# Variants of an antibody Fv against an antibiotic biosynthesis monooxygenase

The target is an antibiotic biosynthesis monooxygenase from Sphingomonadales, and the sequence shown may be one domain of a longer protein. The binder is an antibody Fv, made of a heavy variable domain (VH) and a light variable domain (VL). Every structure and every binding outcome below is a computer prediction derived from modelled interfaces; none has been measured.

Target sequence: MIRSARWIELVACPGRERDVAAFLIDALPVAQRDEGVRCWFGIRLDHSTFAIFYAFDSGEVGEAQFSAAFAEVLKDRSGSLLSQEPKIRSADVLAAKLREGD

Starting binder, VH then VL: VH: QVQLVQSGAEVKKPGASVKVSCKASGYTSTKSLINWVRQAPGQGLEWIGVILHKAGSTWLDQKFKDRVTITVDKSTSTAYMELSSLRSEDTAVYYCARSDISNFYFDYWGQGTLVTVSS VL: EIVLTQSPATLSLSPGERATLSCRASESFEGREYIPLNWFQQKPGQPPKLLIHATSTLASGVPSRFSGSGSGTDFTLTISSLEPEDFAVYFCQQTILLLSTFGGGTKVEIK

Predicted starting complex, target first:
Amino acid sequence: MIRSARWIELVACPGRERDVAAFLIDALPVAQRDEGVRCWFGIRLDHSTFAIFYAFDSGEVGEAQFSAAFAEVLKDRSGSLLSQEPKIRSADVLAAKLREGD
Amino acid sequence: QVQLVQSGAEVKKPGASVKVSCKASGYTSTKSLINWVRQAPGQGLEWIGVILHKAGSTWLDQKFKDRVTITVDKSTSTAYMELSSLRSEDTAVYYCARSDISNFYFDYWGQGTLVTVSS
Amino acid sequence: EIVLTQSPATLSLSPGERATLSCRASESFEGREYIPLNWFQQKPGQPPKLLIHATSTLASGVPSRFSGSGSGTDFTLTISSLEPEDFAVYFCQQTILLLSTFGGGTKVEIK
């Protein structure tokens, strides 16, 4: 059962918006290999503002693998790509609906 | 300077497991990755997976997901790759290779470990 | 998953000749600032050695007769004039974040 989520807001430096978008696209295969991640979205909110939303069953297992690796890559990239520090919010999932394939 | 030293050759029977070690010297960066790659006799290179040293997080090629476990012992700077349910097709030289989350290219390689699977 | 297809499988040449090795990706890298396409050389009984990273950047200590180029789906390793030590197998590799794949290799052999 999905219990936890994370929202990460990313604001691109002027002229780096395409690079932030590519970074999110490149992160999808990494997230797909993390069985603890139940859903994952790379989101563009407007011209310079992006987000990652993802949810998991347990904060311990799924968060540890994807979050740890992604945080290191994001930290390494943030100084050149982002105009501000990533804004990270944790949330409890009160209700969820996913349409699962077979 | 980074140097990767692997454990010695192994001979195994089908159905067994093998655990190959890769000891890094000069390996201290939180950005460091240890990759595992194999090469069957006369064949090309096949990426198996990677471990992020700091977090111990692993990513595997889907082909190996159910049979490979990659771990790291931070106190000895040693990464391990364990392959279970061995088949004759798993006969190969197994390499570890270092990369970095800054650039992801494989700049240092271990000497290779021959694993032979025969009945 | 990105598949890399190398051609030709074998290239039979003499010392002093120009070698041109091809690597084709199943998905385009067009529009990316960083193109994570690398080249390795492997001699018998040895681990692979990095030659080129980021499509065209020579690794430290690699002779200038080696060069890399390409974009989109098509990438090339060129050896301008083959030396005896250049007869080996060459692999292309892509690396996107933590994930990687290799091409099938091109053997450069003496004619």

Residues are numbered sequentially along each chain, not by an antibody scheme.

The site is mostly helical. One stretch runs from target Phe23 to Arg33 and continues into a short loop at Asp34 and Glu35; the other runs from Gln65 to Arg77. Small and greasy residues (Ala27, Val30, Ala68, Ala69, Val73) lie among acids (Asp26, Glu72, Asp76) and two arginines (Arg33, Arg77). In the starting model, VH lies mainly along the second stretch, with CDR-H2 reaching back to Val30 and Arg33. VL covers the first stretch through CDR-L1 and CDR-L3. VH Lys31 pairs with target Asp76, VH Lys54 with Glu72, and VL Arg32 with Asp26.

Each variant is compared with the running best, which at first is the starting design.

## VH Ile101→Phe

VH Ile101 sits in CDR-H3. Its side chain rests against target Glu72 and Val73, and its backbone hydrogen-bonds to Arg77. The replacement brings no clear predicted change, and the running best stays as it is. Phe101 keeps the Glu72 and Val73 contacts, but the backbone bond to Arg77 is absent from the model. Similar nonpolar contact before and after probably explains the near tie.

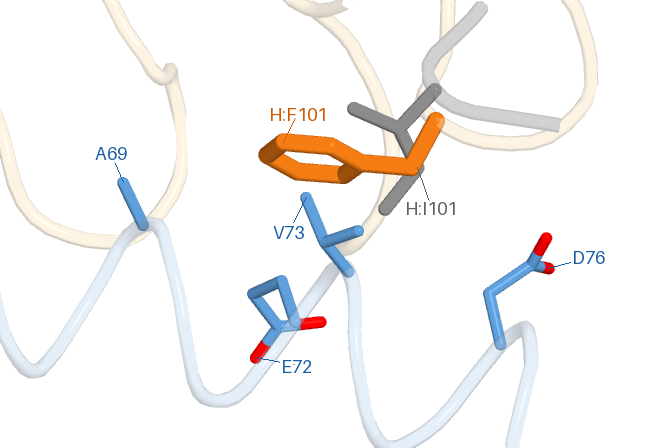
VH Ile101→Phe beside target Ala69, Glu72, Val73 and Asp76, with the old side chain in gray, the new one in orange and target residues in blue. Each close-up shows one of several predicted models, with close polar atoms joined by dashes; a bond that most other predictions lack is treated as absent in the text.

## VH Trp59→Tyr

In CDR-H2, VH Trp59 touches target Val30, Arg33 and Ala69, and its side chain hydrogen-bonds to the backbone of Val30. With tyrosine here there is a predicted gain, so this variant becomes the running best. Tyr59 still covers Val30 and Ala69, without the hydrogen bond or the Arg33 contact. Nearby, VH Ala55 now meets target Ala68, and its backbone bonds to Glu72. A smaller aromatic ring may let CDR-H2 settle closer to this surface.

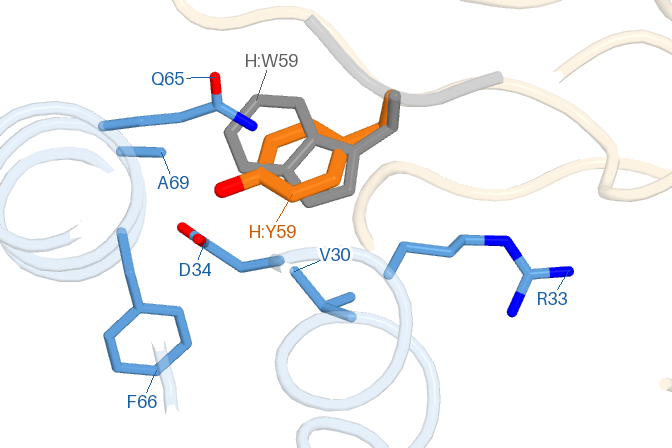
VH Trp59→Tyr with target Val30, Arg33, Asp34, Gln65, Phe66 and Ala69.

## VH Ile101→Phe with VL Tyr34→Phe

In the running best, VH Ile101 touches target Glu72, Val73 and Asp76. VL Tyr34, in CDR-L1, has no lasting contact with the target. Together the two replacements give a predicted loss and are not carried forward. Phe101 contacts Glu72 and Val73 and regains the backbone bond to Arg77, while VL Phe34 still stands clear of the target. CDR-H2 gives up several contacts, including those of VH Lys54 and Ala55 with Glu72. That fits the loss, but the pair cannot show which replacement is responsible.

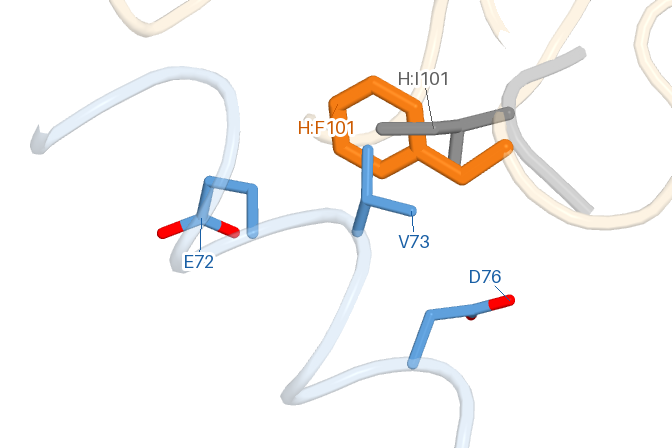
VH Ile101→Phe, from the paired variant, with target Glu72, Val73 and Asp76.

## VH Leu52→Phe with VH Ile101→Phe and VL Tyr34→Phe

VH Leu52, in CDR-H2, touches target Ala69. The other two positions are as before: VH Ile101 against Glu72, Val73 and Asp76, and VL Tyr34 away from the target. The triple variant shows a predicted loss, leaving the running best in place. Phe52 reaches Val73 as well as Ala69, and Phe101 keeps all three of its side-chain contacts. VH Lys54 and Ala55, however, lose their contacts with the target. Two bulky rings may crowd this edge of the helix, though the variant does not separate their effects.

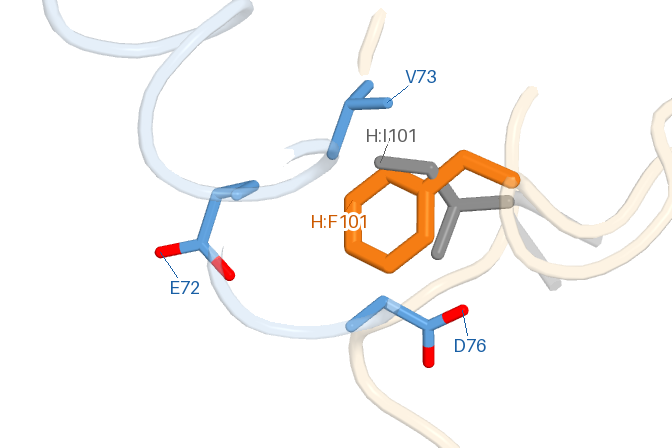
VH Ile101→Phe, from the triple variant, with target Glu72, Val73 and Asp76.

## VL Leu97→Ile

VL Leu97 belongs to CDR-L3 and lies against target Phe23, Asp26, Ala27 and Val30. Isoleucine leaves the prediction essentially level, and the running best is kept. Ile97 holds all four contacts and adds Val73, while VH Ser102 gains a hydrogen bond to Asp76. The two side chains are equally greasy and nearly equal in size, which likely accounts for the small effect.

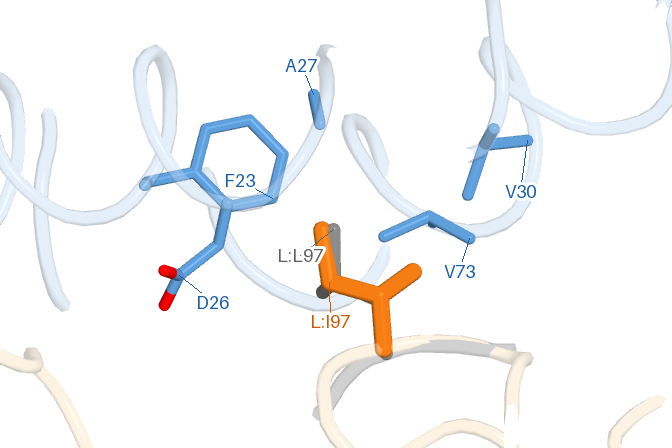
VL Leu97→Ile with target Phe23, Asp26, Ala27, Val30 and Val73.

## VH Leu52→Phe with VH Ile101→Phe

Here VH Leu52 begins against target Ala69, and VH Ile101 against Glu72, Val73 and Asp76. VL Tyr34 is unchanged. A predicted loss follows, and neither replacement is kept. Phe52 now meets Ala69 and Glu72, and Phe101 retains its three neighbours, but VH Lys54 no longer touches Glu72. More aromatic surface does not by itself bring a better prediction; crowding between the two rings is again possible.

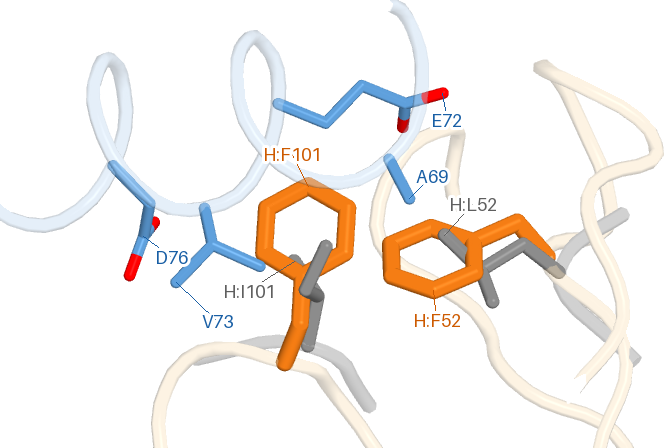
VH Leu52→Phe and VH Ile101→Phe with target Ala69, Glu72, Val73 and Asp76.

## VH Leu52→Phe with VL Tyr34→Phe

VH Leu52 touches only target Ala69, and VL Tyr34 has no lasting target contact. VH Ile101 stays in place. This pair earns a predicted gain and becomes the running best. Phe52 spreads over Ala69, Glu72 and Val73, and the side chain of VH Tyr59 now hydrogen-bonds to the backbone of Val30. The wider nonpolar ring at position 52 probably helps, although VL Phe34 came with it and its share is unknown. The earlier triple variant differs from this one only by VH Phe101, so in this setting Phe101 appears to be the harmful part.

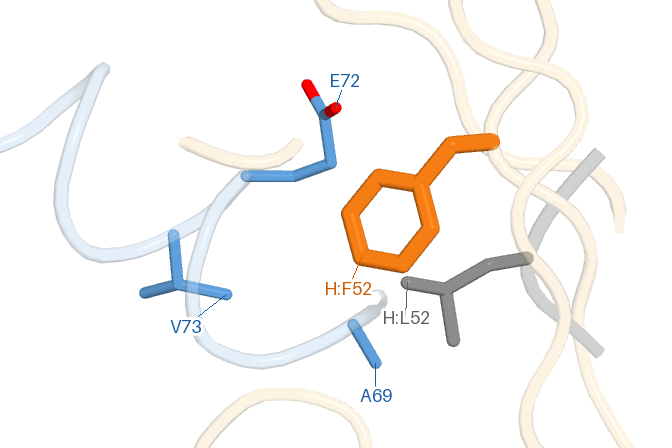
VH Leu52→Phe with target Ala69, Glu72 and Val73.

## VH Ser57→Gly

VH Ser57, in CDR-H2, rests against target Ala68. Replacing it with glycine produces a predicted loss, so serine remains. Gly57 has only a slight contact with Gln65. VH Phe52 loses Val73, and VH Tyr59 loses both its bond to Val30 and its contact with Arg33, although VH Lys65 gains a salt bridge to Glu35. Glycine has no side chain to fill the space and makes a loop more flexible, which may loosen CDR-H2.

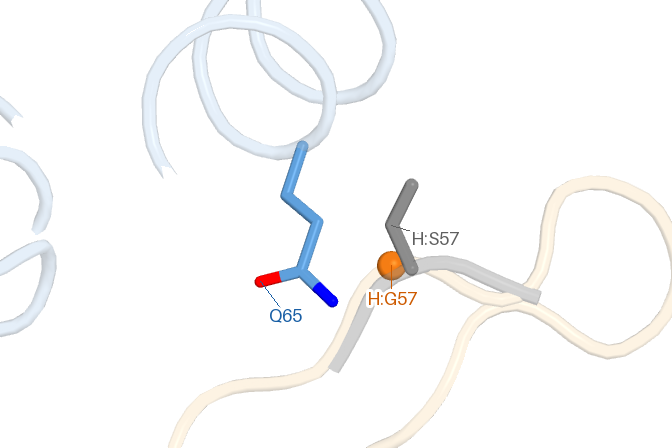
VH Ser57→Gly with target Gln65, the old binder laid onto the new pose.

## VH Ser32→Asp with VH Ser99→Arg

VH Ser32 lies in CDR-H1 and VH Ser99 in CDR-H3; neither makes a lasting contact with the target. The double variant suffers a large predicted loss and is set aside. Asp32 and Arg99 do not reach the target either. Elsewhere, VH Phe52 loses Val73, VH Tyr59 loses Arg33 and VH Ile101 loses Glu72. The new charges may disturb the loops from within, but the contacts do not establish this, nor which replacement matters more.

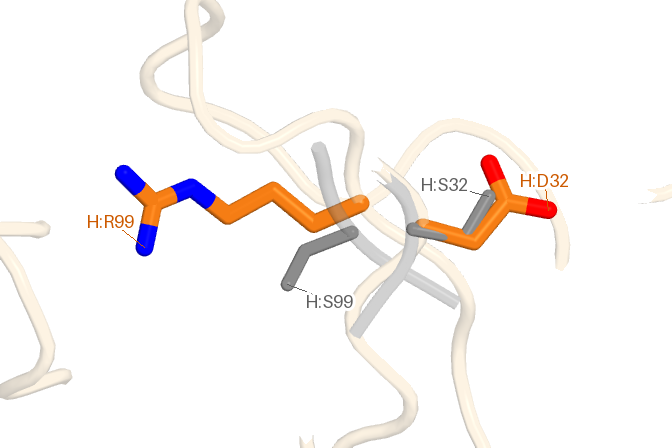
VH Ser32→Asp and VH Ser99→Arg, with no target residue close enough to be drawn.

## VH Ile101→Met with VH Ser102→Ala and VL Phe29→His

VH Ile101 touches target Glu72, Val73 and Asp76, with a backbone bond to Arg77. Its neighbour Ser102 lies only lightly against Asp76 and Arg77. In CDR-L1, VL Phe29 covers Ile25, Asp26 and Pro29. The three replacements together yield a predicted gain and form the new running best. Met101 keeps Val73, Asp76 and the Arg77 bond; Ala102 only grazes Arg77. His29 stays against Ile25 and Pro29, and its side chain adds a hydrogen bond to the backbone of Ile25. That polar contact may contribute, but the gain belongs to the trio.

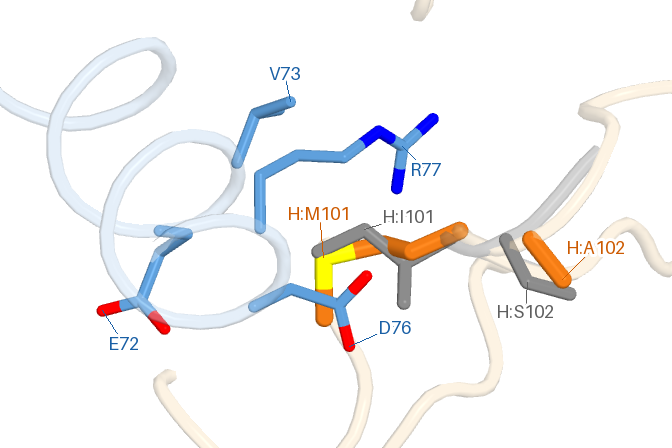
VH Ile101→Met and VH Ser102→Ala with target Glu72, Val73, Asp76 and Arg77.

## VH Met101→Glu with VL Gly31→Leu

VH Met101 now lies against target Val73 and Asp76, its backbone bonded to Arg77. VL Gly31, in CDR-L1, comes only marginally near Ile25. The prediction falls heavily, a large loss, and the running best stands. Glu101 sits near Glu72 and Asp76, two residues of its own charge, and loses Val73. VL Leu31 does gain contact with Ile25. Repulsion between acids is the likeliest reason, though Leu31 may also play a part.

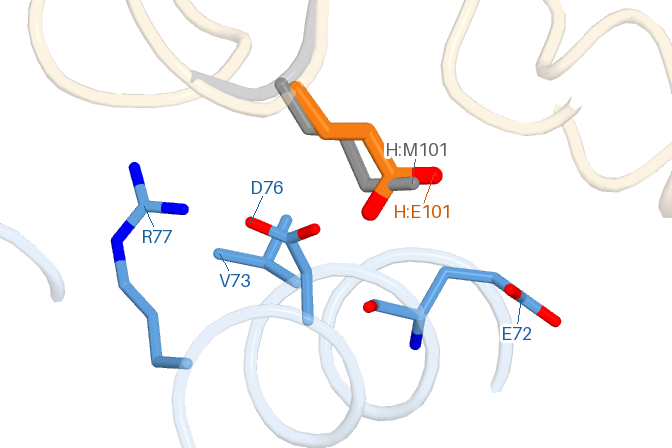
VH Met101→Glu with target Glu72, Val73, Asp76 and Arg77.

## VH Met101→Phe

The same methionine, touching target Val73 and Asp76 and bonded through its backbone to Arg77, is replaced alone. The outcome is a large predicted loss, and Met101 stays. Phe101 touches Glu72 and Asp76 and keeps the Arg77 bond, but Val73 is no longer covered. VH Ser57 also loses Ala68, and VH Tyr59 loses Phe66. A stiff ring probably adapts less easily here than methionine's flexible chain.

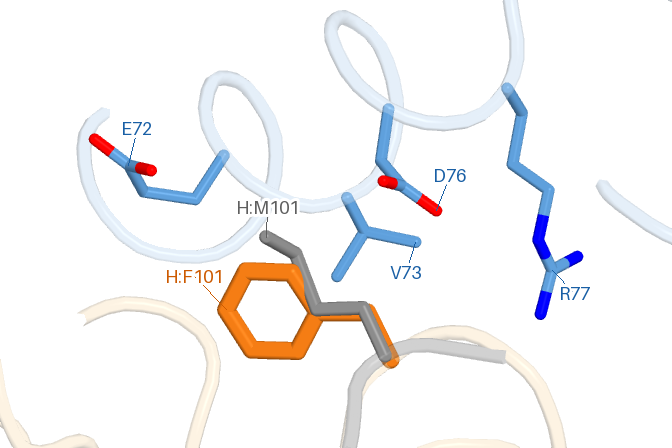
VH Met101→Phe with target Glu72, Val73, Asp76 and Arg77.

## VL Leu99→Arg

VL Leu99, at the end of CDR-L3, covers target Pro29, Val30 and Arg33. Arginine here causes a large predicted loss, and the replacement is dropped. The model no longer settles on a reliable placement of the binder, so there are no new contacts to interpret. Putting a positive charge where leucine had met Pro29, Val30 and the like-charged Arg33 is a plausible cause.

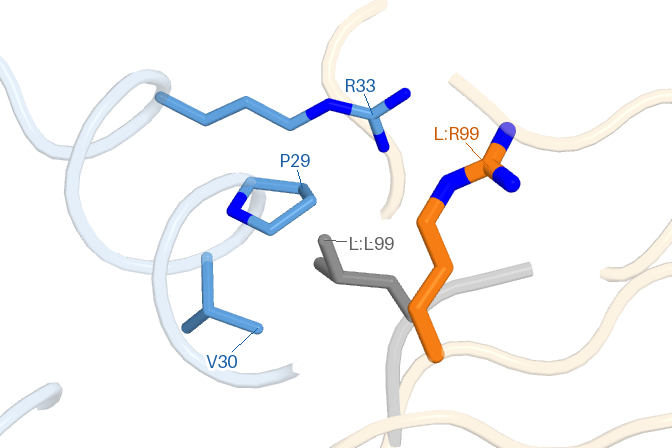
VL Leu99→Arg with target Pro29, Val30 and Arg33.

## VH Phe104→Leu with VL Leu98→Phe

VH Phe104, in CDR-H3, touches target Val73, and VL Leu98, in CDR-L3, touches Val30. Exchanging their residue types gives a predicted loss, and the running best is unchanged. Leu104 only brushes Arg77, while VL Phe98 covers both Val30 and Val73. VH Ser57 loses Ala68, VH Tyr59 its bond to Val30, and VL Arg32 its packing against Asp26. The smaller Leu104 may leave Val73 less well covered from VH, but the two effects cannot be separated.

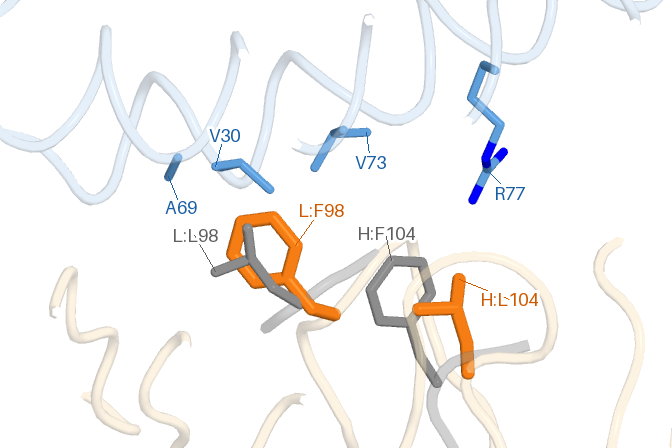
VH Phe104→Leu and VL Leu98→Phe with target Val30, Ala69, Val73 and Arg77.

## VL Arg32→Glu

VL Arg32, in CDR-L1, lies against target Asp26 and forms a salt bridge with it. Reversing its charge results in a predicted loss, so Arg32 is retained. Glu32 leaves two acids facing each other, although VL Leu97 picks up a contact with Ala27. Losing an attraction and gaining a repulsion likely explains the result.

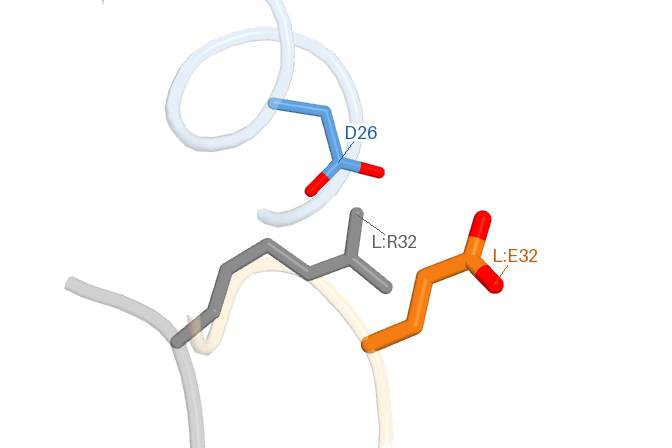
VL Arg32→Glu with target Asp26, the old binder laid onto the new pose.

## VH Thr58→Val

VH Thr58, in CDR-H2, has only faint contact with target Gln65 and Ala69. Valine makes no clear difference to the prediction, and threonine stays in the running best. Val58 remains lightly near Gln65, and VL His29 gains contact with Asp26. The two side chains are similar in size and neither is strongly engaged, so a small effect is unsurprising.

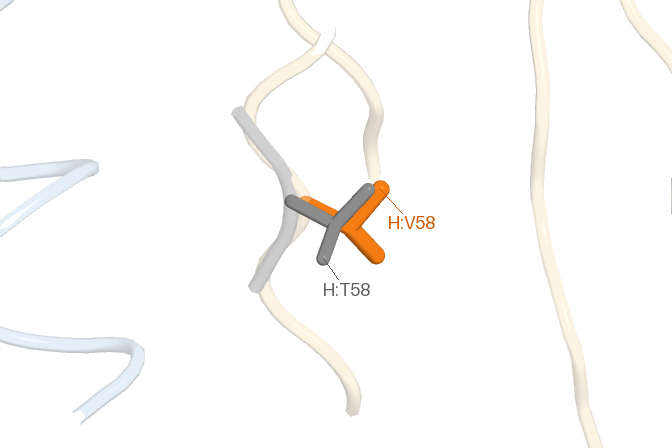
VH Thr58→Val, with no target residue close enough to be drawn.

## VH Phe52→His with VH Thr58→Asn and VL His29→Tyr

VH Phe52 covers target Ala69, Glu72 and Val73, while Thr58 is only faintly engaged. VL His29 touches Ile25 and Pro29 and bonds to the backbone of Ile25. The combination takes a large predicted loss and is not adopted. His52 keeps only Glu72, Asn58 is as lightly placed as before, and VL Tyr29 retains its packing without the hydrogen bond. The smaller, more polar His52 probably suits Ala69 and Val73 less well, but three replacements share the outcome.

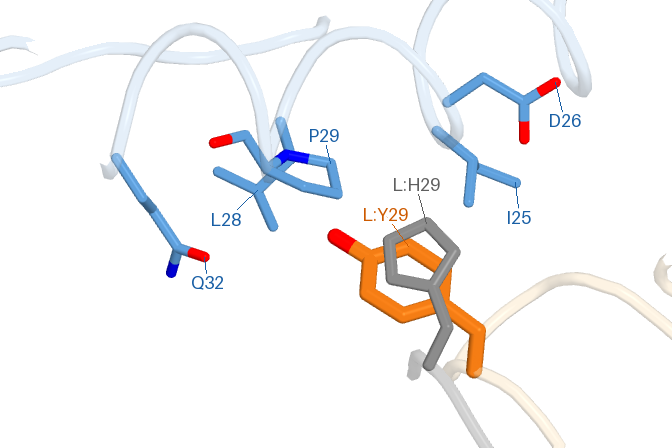
VL His29→Tyr with target Ile25, Asp26, Leu28, Pro29 and Gln32.

## VH Ala102→Ser

VH Ala102, in CDR-H3, only grazes target Arg77. Serine at this position gives a predicted gain, and the variant becomes the running best. Ser102 is just as lightly placed against Arg77, so the listed contacts do not explain the improvement.

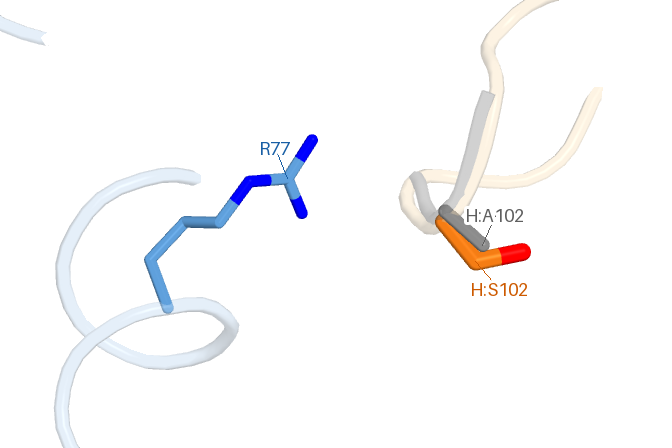
VH Ala102→Ser with target Arg77.

## The final design

The last variant is the overall best, with a large predicted gain over the starting design.

Final binder, VH then VL: VH: QVQLVQSGAEVKKPGASVKVSCKASGYTSTKSLINWVRQAPGQGLEWIGVIFHKAGSTYLDQKFKDRVTITVDKSTSTAYMELSSLRSEDTAVYYCARSDMSNFYFDYWGQGTLVTVSS VL: EIVLTQSPATLSLSPGERATLSCRASESHEGREFIPLNWFQQKPGQPPKLLIHATSTLASGVPSRFSGSGSGTDFTLTISSLEPEDFAVYFCQQTILLLSTFGGGTKVEIK

It differs from the start by VH Leu52→Phe, Trp59→Tyr and Ile101→Met, and by VL Phe29→His and Tyr34→Phe. VH Ser102 is back to its original residue. In the final model, VH Tyr59 hydrogen-bonds through its side chain to the backbones of target Val30 and Asp34.

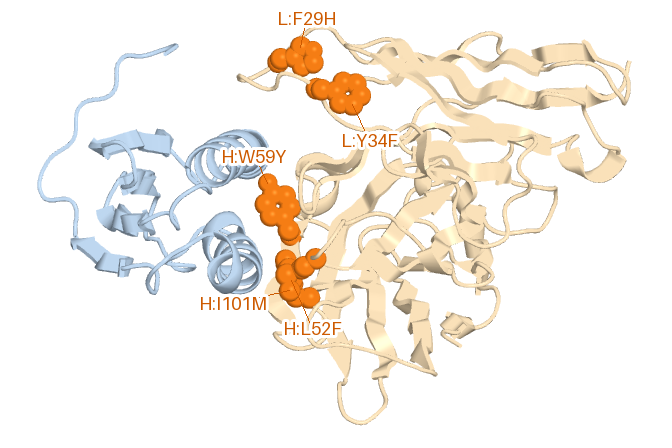
The whole final complex, with the target in pale blue, the binder in pale orange and the side chains that differ from the start as orange spheres.

## What this target wants from a binder

The predictions favor a nonpolar centre framed by matched charges. At VH 59, tyrosine is preferred to tryptophan over Val30 and Ala69. At VH 52, a broad nonpolar ring seems to suit Ala69, Glu72 and Val73, although phenylalanine gained only alongside VL Phe34, and histidine lost only in company. VH Ser57 is worth keeping, since glycine weakens the prediction.

VH 101 calls for a flexible, uncharged side chain near Val73. Methionine arrived in a favorable trio; phenylalanine was neutral in the starting design but costly when it replaced methionine alone. Glutamate there, beside Glu72 and Asp76, is best avoided, with some doubt because VL Leu31 accompanied it. Serine is favored over alanine at VH 102, for reasons the contacts leave open.

On VL, position 32 should carry a positive charge for Asp26, and position 99 should stay greasy, since arginine there undoes the modelled placement. VL 97 accepts leucine or isoleucine, just as VH 58 accepts threonine or valine. Histidine at VL 29 is promising but was never tested alone. VH Lys31 and Lys65 pair with target Asp76 and Asp34 in the final model; they look useful, but no variant tests them.

Finally, residues without target contact still matter: the charged pair at VH 32 and 99 carried a large predicted cost. The predictions favor matching charge to charge at the rim, keeping the centre nonpolar, and checking bulky rings in combination before trusting them singly.